# Design review: a nanobody against halobacterial orotate phosphoribosyltransferase

## The starting interface

The starting design is a nanobody that sits on a largely helical, acidic surface of orotate phosphoribosyltransferase from Halobacteria. All structures and binding effects described here are computed, not measured.

Target sequence, possibly one domain of the enzyme: MENISTFIEESGAIKRGSFKLTNGFLTDYYIDKYAFETDPEILHVIASEIADKISTDEIDVIAGPALGAIPLVTAVSLKTGIPAAYIRKGEKHTGTQARVEGEIGKGKRVAVVEDVTTTGQTILETTELVQEVGGVVERLIVVVDRNEDAVDNVAERGYELEYLVRVGEDFDISDQ

Starting nanobody: EVQLVESGGGLVQAGGSLRLSCVASGITSNFFVLAWYRQPPGNERDWVATIGERRTVYADSVKGRFTVSRDNAKNTLYLQMNSLEPEDTATYYCWDYFDRIWGQGTLVTVSS

Backbone model:
Amino acid sequence: MENISTFIEESGAIKRGSFKLTNGFLTDYYIDKYAFETDPEILHVIASEIADKISTDEIDVIAGPALGAIPLVTAVSLKTGIPAAYIRKGEKHTGTQARVEGEIGKGKRVAVVEDVTTTGQTILETTELVQEVGGVVERLIVVVDRNEDAVDNVAERGYELEYLVRVGEDFDISDQ
Amino acid sequence: EVQLVESGGGLVQAGGSLRLSCVASGITSNFFVLAWYRQPPGNERDWVATIGERRTVYADSVKGRFTVSRDNAKNTLYLQMNSLEPEDTATYYCWDYFDRIWGQGTLVTVSS
């Protein structure tokens, strides 16, 4: 989506250079999601585009991984009128690891949203936690797919990863 | 409650200029994030430009040729289109991100 990629670039979110990821691997760029999530105009546009993808007749809850996706989940919740849920992994106390701020009732249809993904690990883990509490995950939507196998990894688990923008399609990261 | 009405479309020769208007009525928003989109004949609606209070951004296809402006006193969004090409032929729509509504559109035809 050209409007979204243009806004993300204008925010200064794309940092080029040599960076060390939390897993210890090196990358030649980094996406600072807070550059676009702290901008009220950019977050407003992103939330509106995600809201256009979601049918209020088909989705009961907007969920996402806490804490990182809370601004995005909240903005989408406000645009759609659909309740939010913030998902994290906690201690296994009652046979579940899921800690949910908000409510996901059994059989509720859930759209899971995330800001930036690399391999899809976080959104898949969030999906598993939603299922632990009885939610039915219908949609997986990210703002930015870094194009590091997330689409294939999500497909292997039987889901479809939807993205607004993708590195290598909507952004020119290559200096080489 | 909120209504958007585009005007100013018409037939223009290639290389010409045209100014579109979009008048908003209804409720006032603290964040006037408004956009122009266009739908070429037989195609999907394409993003043209977005204007907020802090910035204006343009699609690459229109950069340097099109300018978006806003008159807050009149609740009017403008699209100044210069150096028009036949590929600019489309129905032009304004979009309100806050209220999530479309205008009815105005047709621009660029002849060779």

Numbering is sequential along each chain and follows no antibody scheme. The binder's CDR2 lies against target Thr6, Phe7, Glu10, Asp39 and Glu41, and CDR1 also reaches Glu41. CDR3 covers the target helix from His44 to Asp52, along with Lys79. Framework residues meet the target mainly near its N-terminus.

## CDR2 and the His44 patch

The first variant, Arg55His, replaces a CDR2 arginine that rests on target Phe7 and forms a salt bridge with Asp39. It ranks higher and becomes the current lead. His55 nestles among target Phe7, Glu10, Asp39, Glu41 and Ile42, hydrogen bonding to Glu10 and Asp39 and making a backbone hydrogen bond with Glu41. A compact polar ring seems to suit this mix of hydrophobic and acidic neighbours.

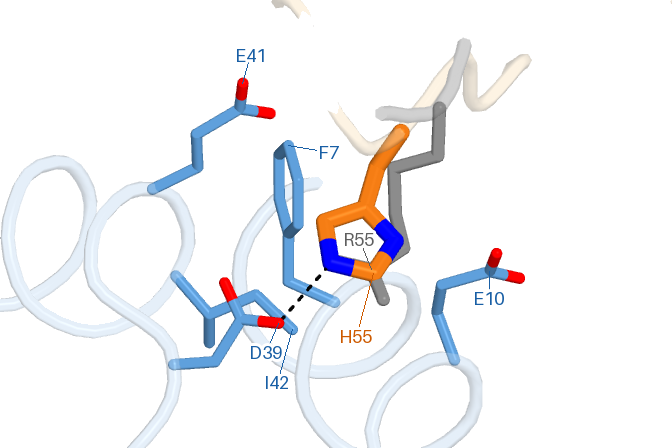
Arg55His, with the old side chain gray, the new one orange, and target Phe7, Glu10, Asp39, Glu41 and Ile42 blue. The close-ups each come from a single predicted structure, whose polar contacts are dashed; some don't hold up in repeat predictions, and the text doesn't count them.

Val33Leu/Phe98Asp changes a CDR1 valine touching target Glu41 and a CDR3 phenylalanine that contacts target His44 and has a backbone hydrogen bond with Lys79. The result is a predicted gain, and both mutations are carried forward. Leu33 spans target Glu41 and His44, while Asp98 hydrogen bonds to His44. Either the longer reach or the new polar bond could be responsible.

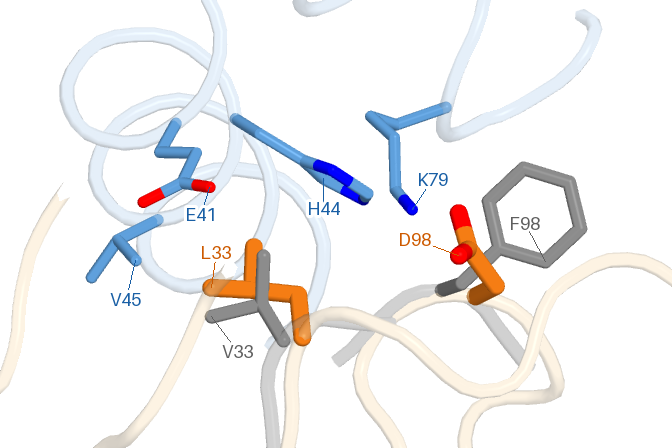
Val33Leu/Phe98Asp beside target Glu41, His44, Val45 and Lys79.

His55Tyr/Asp98Thr alters the histidine bonded to target Asp39 and the aspartate bonded to target His44. Predicted binding is weaker, so the current lead stands. Tyr55 keeps most of the packing but loses the Asp39 hydrogen bond, and Thr98 only grazes the target. Losing either bond might explain the drop.

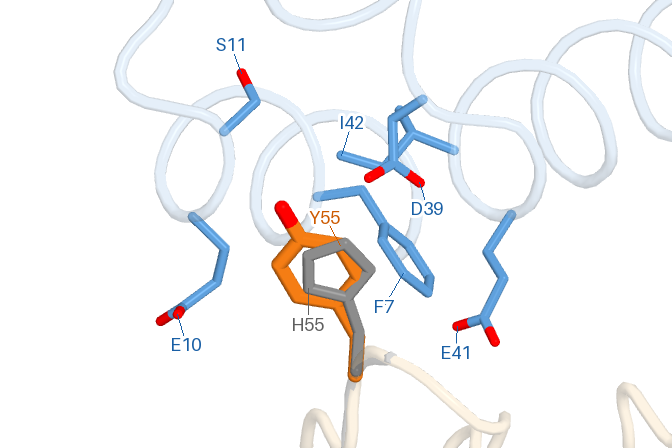
His55Tyr among target Phe7, Glu10, Asp39, Glu41 and Ile42.

## CDR3 and the flanks of CDR2

Arg100Leu removes a CDR3 arginine that hydrogen bonds to target Ser48, pairs with Asp52 and leans on Lys79. The variant ranks about level and is not kept. Leu100 lies against Ser48 and Lys79, which gain backbone hydrogen bonds with binder Tyr97 and Asp98, respectively. These may offset the lost polar contacts.

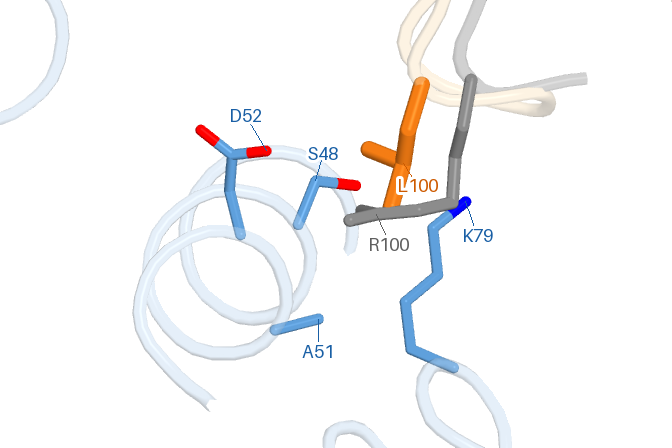
Arg100Leu with target Ser48, Ala51, Asp52 and Lys79.

Tyr58Phe takes the hydroxyl from a CDR2 residue that only brushes target Thr6. Predicted binding is essentially unchanged, and tyrosine stays. Phe58 is just as peripheral, suggesting that the hydroxyl contributes little.

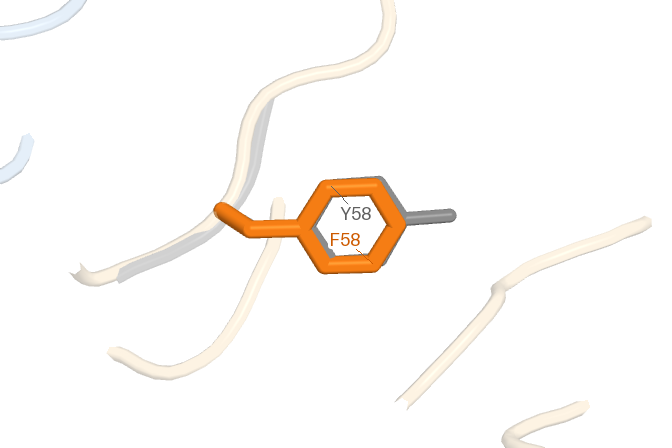
Tyr58Phe, with no target residue near enough to draw.

Glu53Asp/Arg100Leu again removes the arginine paired with target Asp52, and shortens a CDR2 glutamate that has a backbone hydrogen bond with target Glu41. There is no clear predicted gain or loss, and neither mutation is adopted. Leu100 sits as before. Asp53 brings its negative charge near Glu41 but preserves the backbone bond, which may be what matters here.

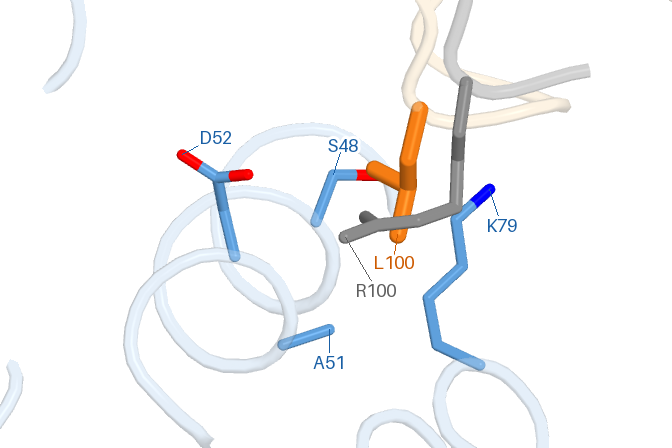
Arg100Leu from the paired variant, near target Ser48, Ala51, Asp52 and Lys79.

Asp98Thr, now alone, replaces the aspartate hydrogen bonded to target His44. It ranks about the same, leaving the current lead in place. Thr98 makes only glancing contact with target His44 and Lys79, so the bond appears dispensable. This points to His55Tyr as the source of the earlier predicted loss.

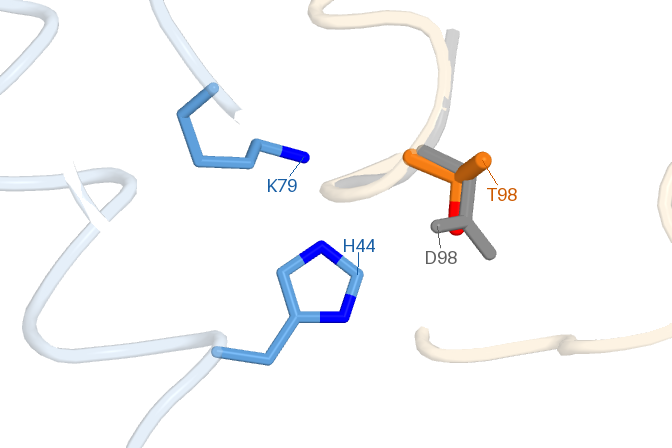
Asp98Thr next to target His44 and Lys79.

## Around target Phe7 and Glu41

His55Ile/Tyr58His exchanges the histidine lodged between target Phe7 and the nearby acids, plus the tyrosine skimming target Thr6. The predicted loss is large, and the variant is dropped. Ile55 retains target Phe7 and Glu41 but loses Glu10, Asp39 and Ile42, while His58 remains marginal. Isoleucine's nonpolar side chain is the likelier cause, although neither mutation is isolated.

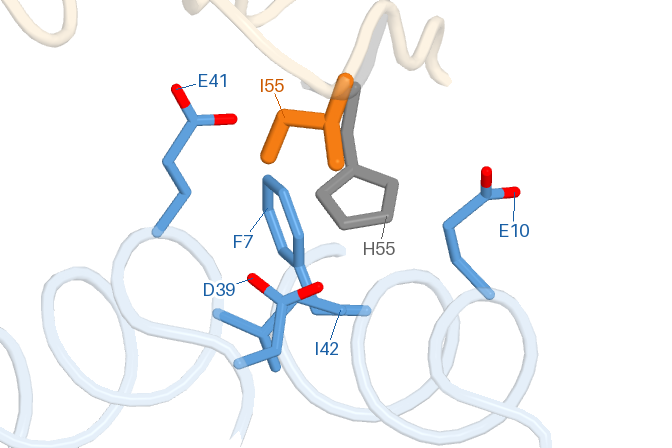
His55Ile with target Phe7, Glu10, Asp39, Glu41 and Ile42.

Phe32Lys/Arg54Leu changes a CDR1 residue with no stable target contact and a CDR2 arginine that, in the current lead, forms a salt bridge with target Asp39 and touches Pro40 and Glu41. The pair is predicted to improve binding and joins the current lead. Leu54 keeps the Pro40 and Glu41 contacts without the salt bridge, and Lys32 has no lasting partner. The contacts do not explain the gain or show which mutation supplies it.

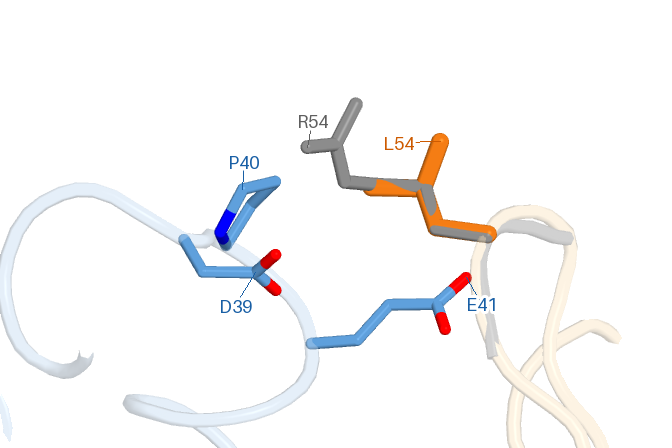
Arg54Leu beside target Asp39, Pro40 and Glu41.

Leu33Arg/Val57Phe replaces the leucine on target Glu41 and His44 and a CDR2 valine on target Thr6, Phe7 and Glu10. It ranks far lower and is discarded. No reliable pose emerges, so new contacts cannot be assigned. Both replacements are larger, making crowding a possible reason.

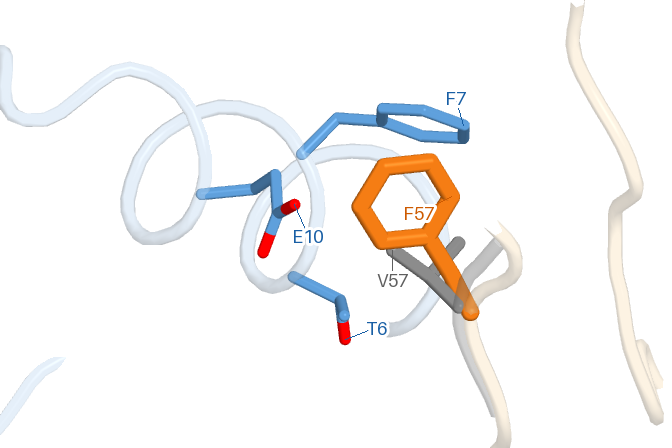
Val57Phe laid onto the earlier design's pose, near target Thr6, Phe7 and Glu10.

## The target's N-terminal helix

Ala59Asp changes a CDR2 alanine that scarcely reaches target Glu2. It is predicted to impair binding and is not retained. Asp59 places a negative charge beside Glu2, and binder Asp60 loses its backbone hydrogen bond with that residue. Binder His55 also loses contact with target Phe7. Charge repulsion plausibly shifts the interface.

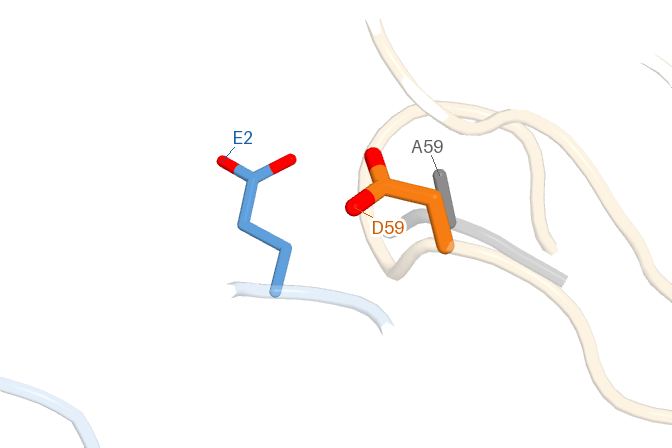
Ala59Asp next to target Glu2.

Thr50Ala trims a CDR2 threonine lying against target Phe7. Predicted binding is much weaker, and threonine stays. Ala50 still touches Phe7, but binder His55 no longer does. Threonine's extra bulk or hydroxyl may organize the packing around this ring, though the contact change is modest for so large an effect.

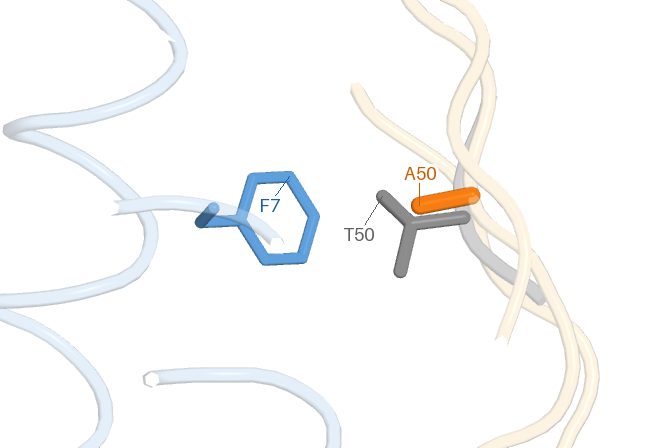
Thr50Ala beside target Phe7.

## The Glu41 helix and its neighbours

Asp98Phe restores the starting residue where the current lead's aspartate now only skims target His44 and Lys79. The ranking hardly moves, and Asp98 remains. Phe98 rests against His44 with no evident benefit. Since aspartate, threonine and phenylalanine perform alike here, Val33Leu probably accounts for the earlier predicted gain of Val33Leu/Phe98Asp.

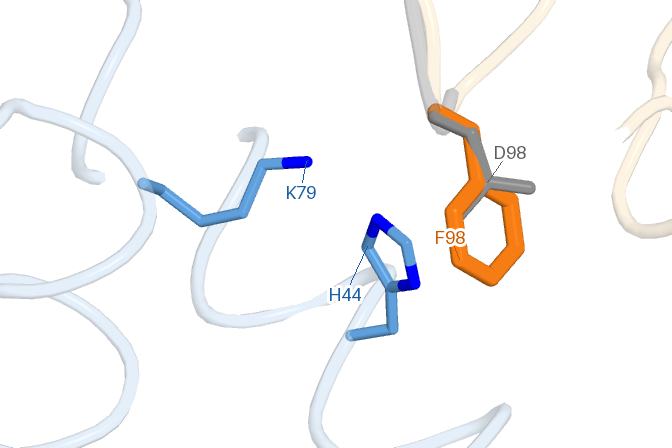
Asp98Phe with target His44 and Lys79.

Gly52Ala/His55Arg adds a methyl group to a CDR2 glycine just within reach of target Glu41, and reverts the histidine bonded to target Glu10 and Asp39. A predicted loss follows, and the current lead holds. Ala52 touches Glu41. Arg55 forms salt bridges with target Asp39 and Glu41 but gives up Glu10. This agrees with histidine fitting better than arginine, although Ala52 may contribute.

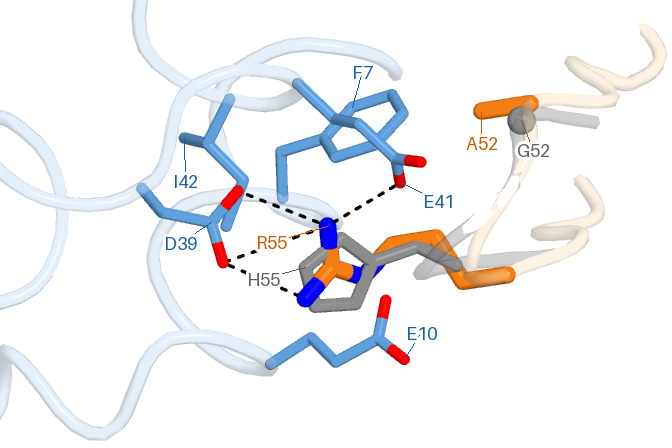
Gly52Ala/His55Arg among target Phe7, Glu10, Asp39, Glu41 and Ile42.

Leu33Met/Tyr97Phe changes the leucine on target Glu41 and His44 and a CDR3 tyrosine lying across target His44, Val45 and Ser48. The variant ranks lower and is set aside. Met33 adds contacts with target Phe7 and Val45, while Phe97 loses His44. That loss or methionine's flexibility could outweigh the added packing.

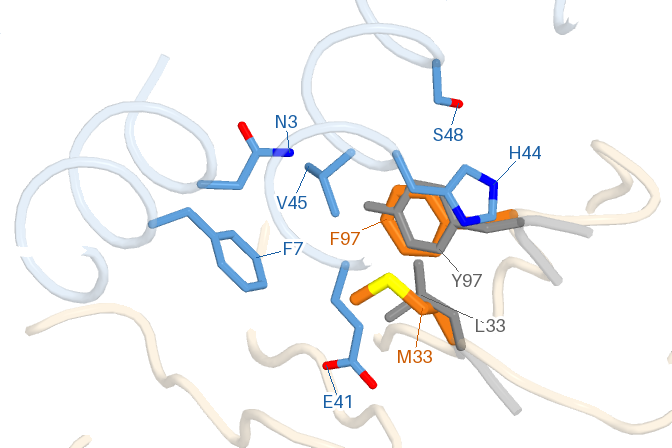
Leu33Met/Tyr97Phe with target Asn3, Phe7, Glu41, His44, Val45 and Ser48.

Leu33Pro/Val57Ile replaces the same leucine, on target Glu41 and His44, and the valine against target Thr6, Phe7 and Glu10. Predicted binding weakens, and neither mutation is kept. Pro33 trades target Glu41 for Val45, Ile57 loses Glu10, and binder Tyr97 loses its His44 and Lys79 contacts while gaining others. Proline may reshape CDR1, or isoleucine may fit less well.

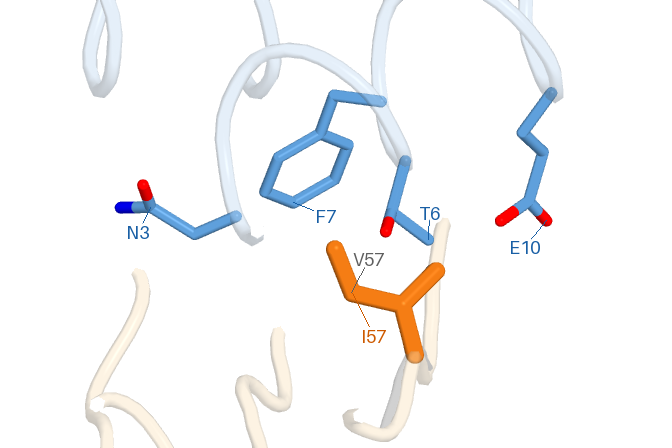
Val57Ile near target Asn3, Thr6, Phe7 and Glu10.

## What this target wants from a binder

The best design carries Phe32Lys/Val33Leu/Arg54Leu/Arg55His/Phe98Asp. It ranks far higher than the start, and its interface is predicted with confidence.

Final sequence: EVQLVESGGGLVQAGGSLRLSCVASGITSNFKLLAWYRQPPGNERDWVATIGELHTVYADSVKGRFTVSRDNAKNTLYLQMNSLEPEDTATYYCWDYDDRIWGQGTLVTVSS

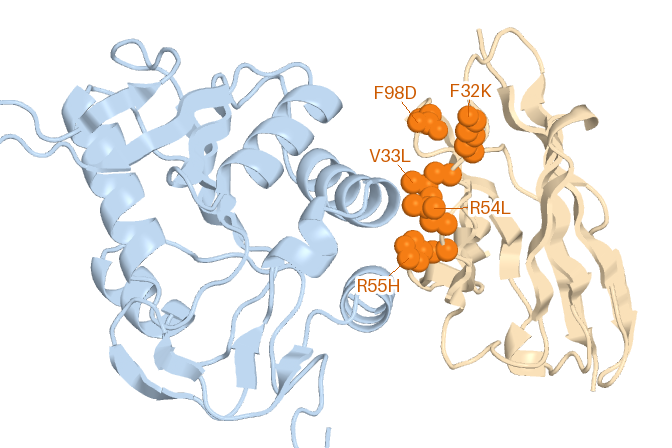
The final complex, with the target pale blue, the binder pale orange and side chains that differ from the start as orange spheres.

The predictions favor a close CDR2 fit around target Phe7, with the clearest evidence for binder Thr50 and His55. Histidine combines packing with hydrogen bonds to target Glu10 and Asp39, and every variant replacing it ranks lower. Paired mutations give less direct support for aliphatic Leu33 and Val57 and aromatic Tyr97. Lys32 and Leu54 are favored together. Framework Tyr37, Trp47 and Asp60 contact the target's N-terminal helix but remain untested.

Binder positions 53, 58 and 100 tolerate aspartate, phenylalanine and leucine, respectively, and position 98 accepts varied side chains. The predictions argue against shrinking Thr50, placing an acid at binder position 59 near target Glu2, or combining bulky residues at 33 and 57. Despite the acidic surface, arginine salt bridges show no predicted advantage at the positions tried, and side-chain shape appears to matter more.